User: The target is an N-acetyltransferase from Chromobacteriaceae.

Target sequence: MAGRLPGRTGGGDENRLTIWPYDPSPPERSNMHPHLIRRATLADLTQMNRVAFESKAHWAYTIRQLEAWRDDLMTPSHTLASHPTFVAEVGGRVVGFVQLAPCASPWSLASLWVLPECMGRGLGKALLGRALDIARAAGQTDIAIDADPNALGFYQSFGARRQSVVSAPIEGQPERVRPQLLLATSQA

Starting minibinder: MSEDQLEIYLQLLRLGVVLAKGMLDAKKAGDKEAYEEYKRQFREADRQLKKLPEISPEELKAMEEEIRSILKDFITEEEWKEVEKIQEEVLNE

Advisor: All structures and binding changes discussed here are computed predictions, not laboratory measurements.

User: What does V to L at position 18 of the binder do?

Advisor: It is predicted to destabilize the complex severely. V18, on binder helix 1, rests against target H78 and S82, whereas the leucine variant has no reliable placement. There may be too little room for a longer side chain.

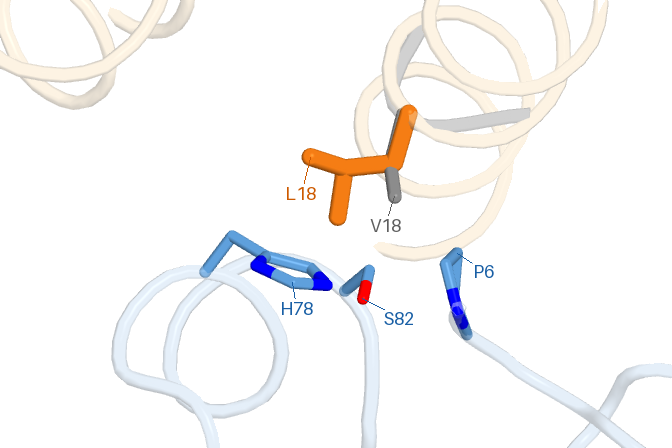
V to L at position 18, overlaid on the earlier pose near target P6, H78 and S82, with the old side chain gray, the new one orange and target residues blue. These views use one predicted model apiece and draw its polar contacts as dashes; a bond that most other predictions lack is treated as absent in the text.

User: And Q to Y at position 48?

Advisor: This mutation underperforms badly in silico. From helix 2, Q48 hydrogen-bonds to target W107 and the backbone of P102. With tyrosine, no convincing pose emerges, perhaps because the ring is too bulky.

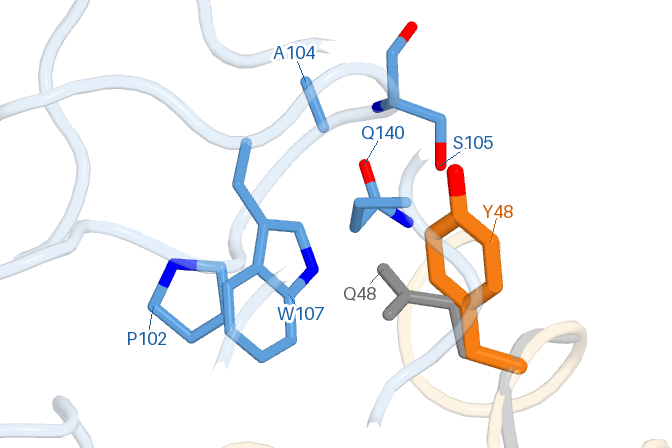
Q to Y at position 48, overlaid on the earlier pose near target P102 and W107.

User: What about F to Y at position 74?

Advisor: The modelled interface improves, making this variant the incumbent. Either ring, on helix 3, lies against target H78, so the contacts do not explain why the added hydroxyl helps.

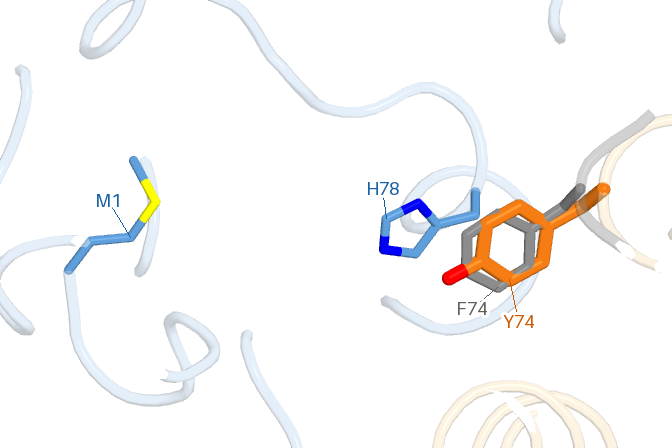
F to Y at position 74, beside target M1 and H78.

User: How does E to A at position 44 fare?

Advisor: It is computed to be strongly unfavorable. E44, on helix 2, touches target A104 and hydrogen-bonds to S105, while alanine holds no lasting contact. The binder shifts, gaining helix 3 contacts but losing hydrogen bonds from its R47 and Q48, which suggests that glutamate helps position helix 2.

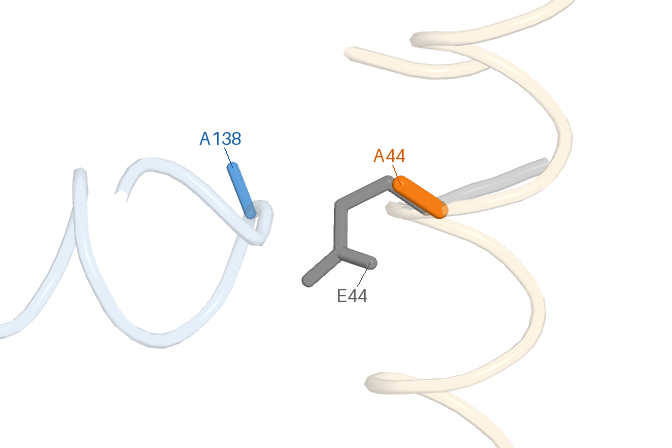
E to A at position 44 near target A138, with the old binder overlaid on the new pose.

User: Suppose a step combines Q to I at position 5 with L to E at position 15?

Advisor: The pair is predicted to be very harmful. Position 5 has no steady contact either way. L15, on helix 1, nestles against target S82, P102 and C103, but E15 meets target A137, A138 and G139 in a different pose. Burying a charge at the leucine's site is probably costly, though neither mutation is tested alone.

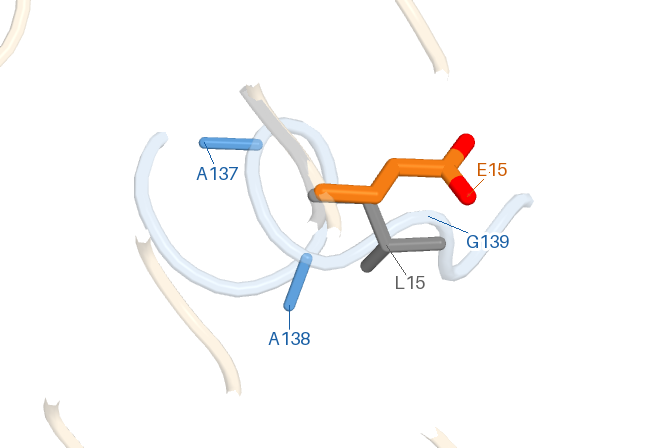
L to E at position 15 near target A137, A138 and G139, with the old binder overlaid on the new pose.

User: What of D to E at position 4 with E to L at position 44?

Advisor: The modelled interface deteriorates sharply. Binder D4 only grazes target A137, while E4 sits near the like charge of target D133. Binder L44 gives up the hydrogen bond to target S105 and meets G139 as the pose shifts. Repulsion, the lost bond or both could be responsible.

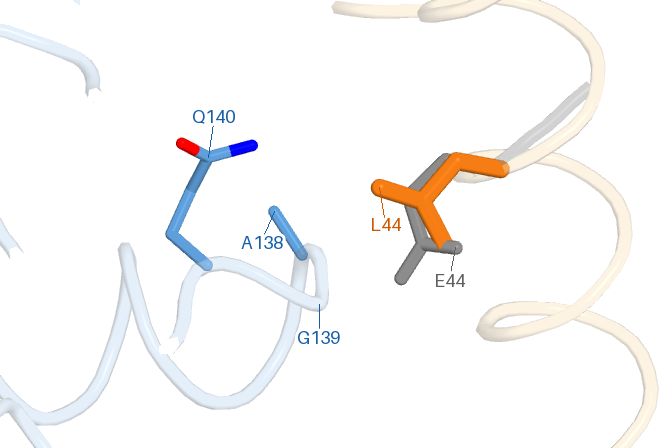
E to L at position 44 near target A138, G139 and Q140, with the old binder overlaid on the new pose.

User: And R to L at position 14?

Advisor: It underperforms the incumbent by a wide margin in silico. R14, on helix 1, touches target A81 and hydrogen-bonds to its backbone. Leucine contacts target A81 and S82 without that bond. The pose shifts, and binder Q11 loses its hydrogen bond to the target's S82 backbone, a disturbance that may explain the drop.

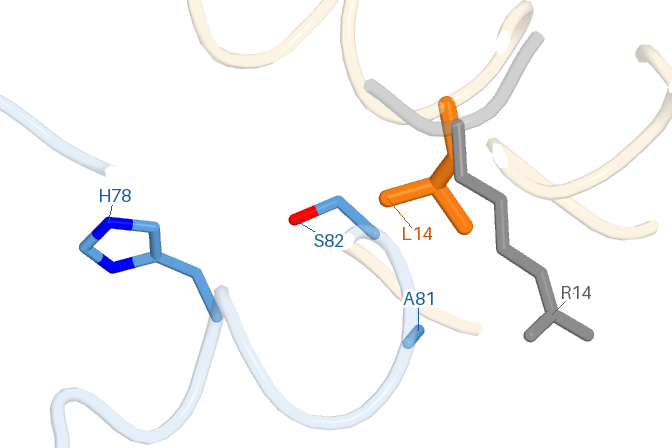
R to L at position 14, beside target H78, A81 and S82.

User: What happens with D to L at position 4?

Advisor: This is computed to be unfavorable. Instead of brushing target A137, this early helix 1 position leans on target R130 in a different pose. A nonpolar side chain may be a poor match for that charged neighborhood.

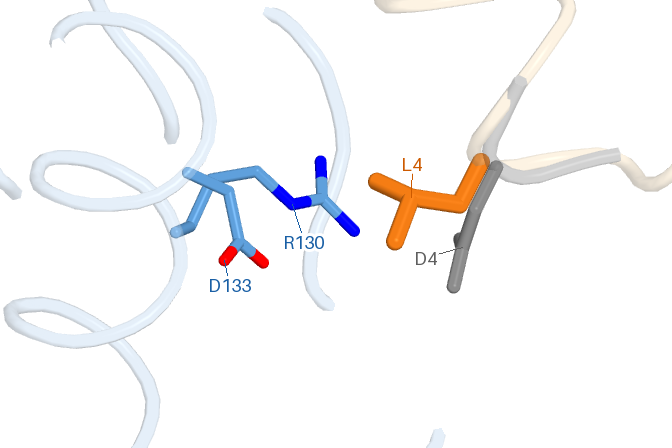
D to L at position 4 near target R130 and D133, with the old binder overlaid on the new pose.

User: How about Q to M at position 48?

Advisor: It is predicted to destabilize the complex greatly. Methionine is close to glutamine in size but lacks the amide that bonds to target P102 and W107. No dependable pose is found, so the cause remains uncertain.

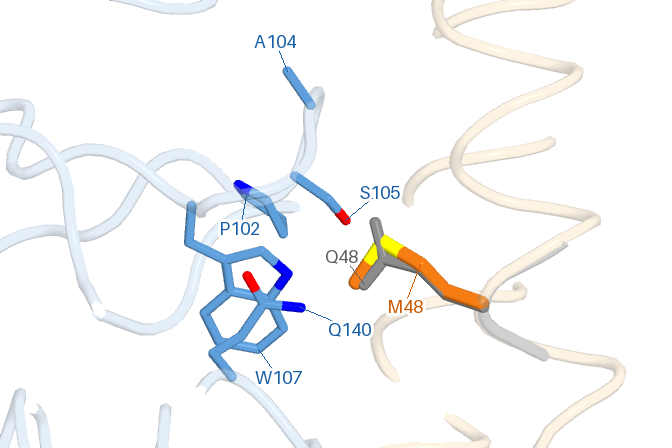
Q to M at position 48, overlaid on the earlier pose near target P102 and W107.

User: What does Y to W at position 38 do?

Advisor: The modelled interface deteriorates substantially. Y38, on helix 2, skims target L5; tryptophan keeps no steady contact, and the binder shifts. Such a faint contact does little to explain so large a loss.

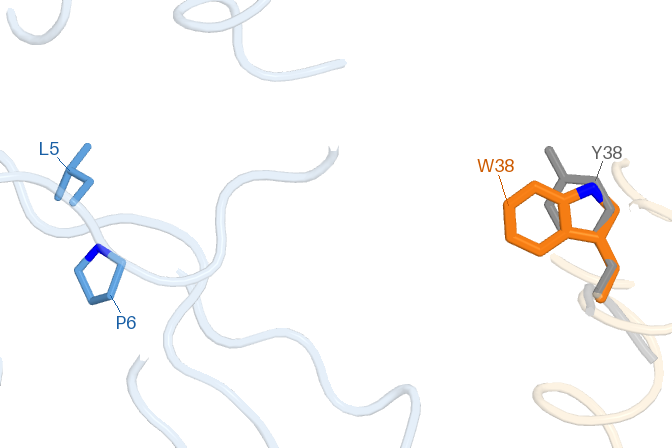
Y to W at position 38, near target L5 and P6.

User: And Q to K at position 41?

Advisor: The mutation is predicted to be highly harmful. Both side chains reach from helix 2 to target C103, so the contacts offer no explanation. The added positive charge is one possible cause.

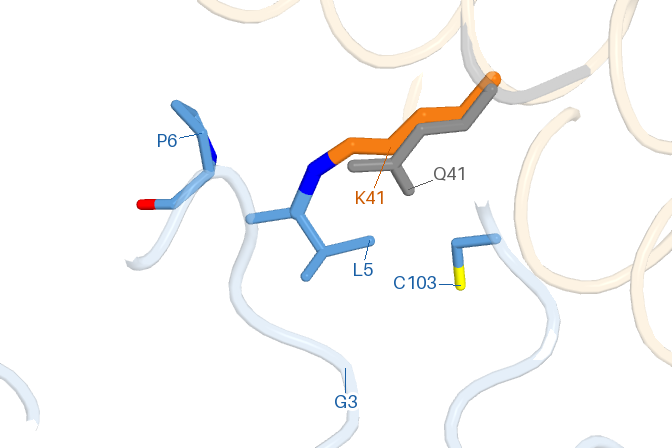
Q to K at position 41, near target L5, P6 and C103.

User: How does E to Y at position 7 compare?

Advisor: It outperforms the incumbent in silico and takes its place, with Y74 retained. E7, on helix 1, forms a salt bridge with target R39. Tyrosine still touches R39, spreads over target P84, F86 and I134, and hydrogen-bonds to the backbone of T85. Its ring seems to suit this largely nonpolar patch. Binder D4 also gains a salt bridge with target R130, and binder I8 reaches target W107, although some contacts with target S82 are lost.

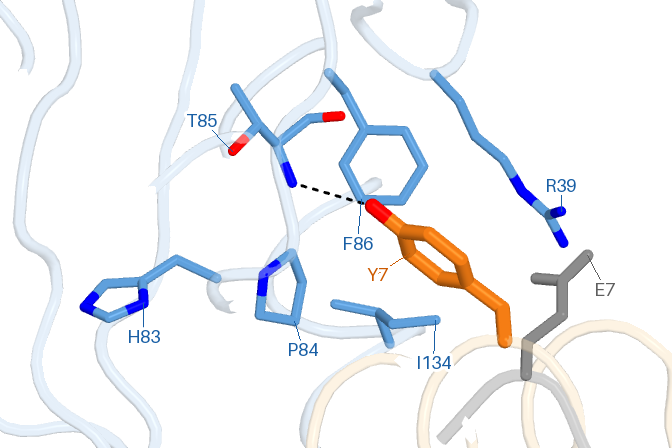
E to Y at position 7, among target R39, P84, T85, F86 and I134.

User: What if the next step is Y to F at position 74?

Advisor: The reversal is predicted to be harmless but brings no gain, so the incumbent keeps Y74. Phenylalanine stays against target H78 and also touches L5. With binder Y7 present, the hydroxyl appears to matter little.

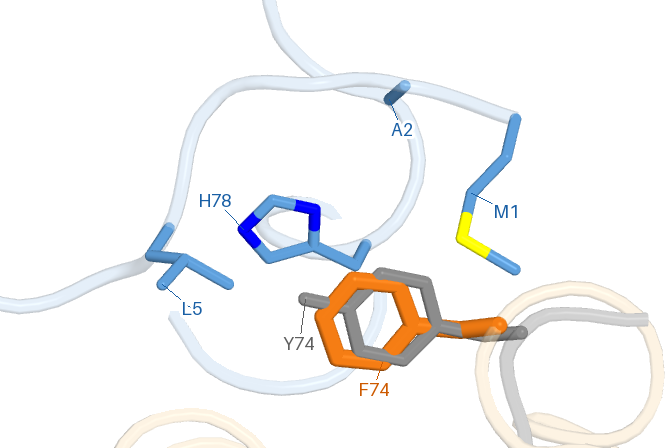
Y to F at position 74, beside target L5 and H78.

User: What about Q to Y at position 41 plus E to I at position 44?

Advisor: Together they are computed to be very unfavorable. The original residues engage the target loop at C103, A104 and S105, while the variant cannot be placed with confidence. This fits the other losses on replacing binder E44, but the two effects cannot be separated.

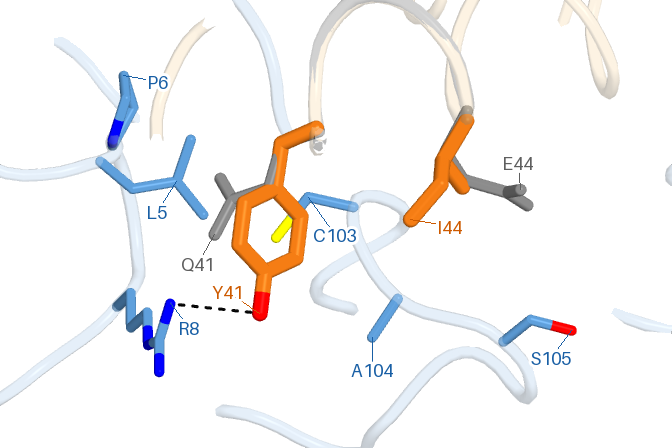
Q to Y at position 41 and E to I at position 44, near target C103, A104 and S105.

User: And R to G at position 14 with Y to F at position 74?

Advisor: This pair is predicted to stabilize the complex, and both mutations pass into the incumbent. Binder F74 keeps the contact with target H78. Glycine loses arginine's hydrogen bond and only just reaches target A81 and S82. Meanwhile, binder Q11 trades its bond to the target backbone at A81 for bonds at L80 and S82.

Since the mutation at 74 is neutral alone, glycine is the likelier source of the gain. Removing the side chain may let Q11 settle against the target in a way leucine does not.

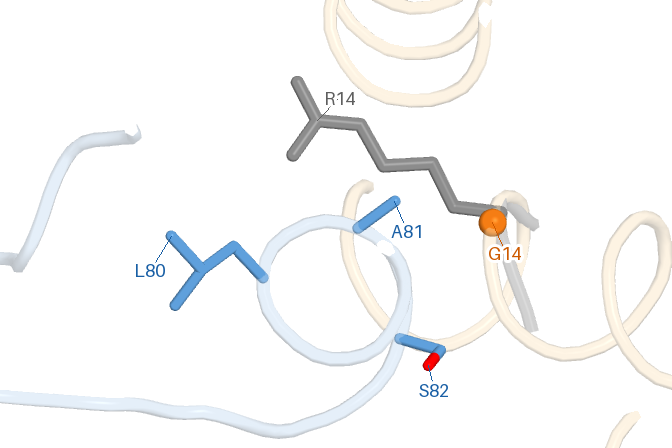
R to G at position 14, beside target L80, A81 and S82.

User: How does L to V at position 19 fare with Q to L at position 48?

Advisor: The combination is computed to be about neutral, and the incumbent stays. On helix 1, L19 has no steady contact and V19 merely grazes target L5. Binder L48 loses glutamine's hydrogen bonds but lies against target W107. Binder R40 gains a bond to the target's C103 backbone, while some helix 1 packing disappears. Glutamine's bonds thus seem replaceable here, though the second mutation and the changed background prevent a direct comparison with tyrosine or methionine.

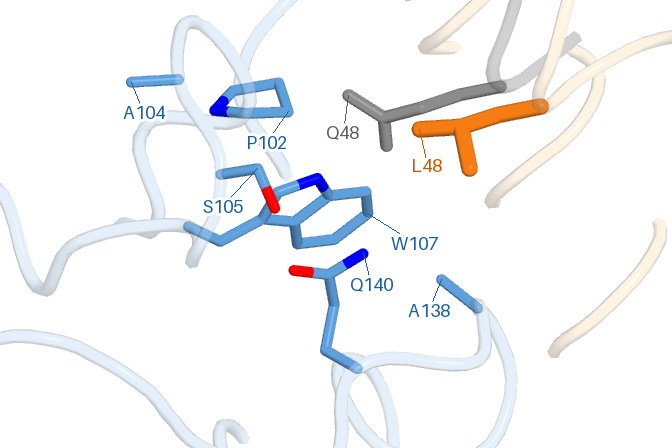
Q to L at position 48, near target P102 and W107.

User: Which design is best overall, and what does this target want from a binder?

Advisor: The best carries E to Y at position 7 and R to G at position 14, with position 74 back to phenylalanine. It far outperforms the start in silico, and its interface is confidently predicted.

Final sequence: MSEDQLYIYLQLLGLGVVLAKGMLDAKKAGDKEAYEEYKRQFREADRQLKKLPEISPEELKAMEEEIRSILKDFITEEEWKEVEKIQEEVLNE

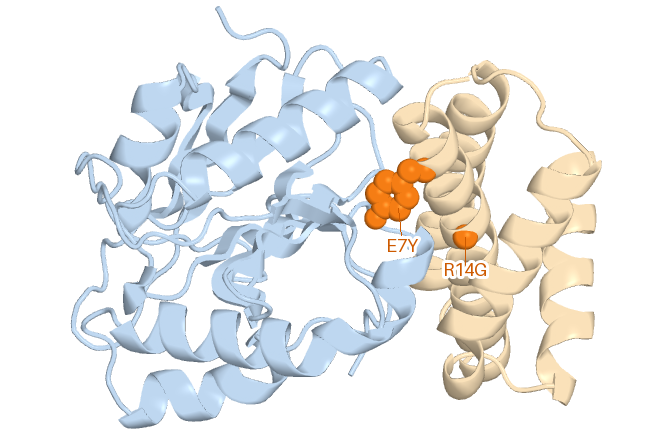
The final complex, with the target pale blue, the binder pale orange and side chains that differ from the start as orange spheres.

On binder helix 1, the predictions favor tyrosine at 7 for the patch around target P84 and F86, glutamine at 11 to bond with the target backbone, and apparently glycine at 14. Binder I8, L15 and V18 supply nonpolar packing, and D4 pairs with target R130.

On helix 2, they favor Q41, E44, R47 and Q48 as polar partners for the target stretch from P102 to W107, although leucine at 48 is tolerated alongside V19. On helix 3, nonpolar I70 and L71 cover target A81, while either phenylalanine or tyrosine at 74 can meet target H78.

The predictions disfavor leucine at binder positions 4, 14 or 18, tryptophan at 38, lysine at 41, alanine at 44, and tyrosine or methionine at 48. Glutamate at 15 and larger nonpolar residues at 44 also look risky, though that evidence comes only from paired mutations.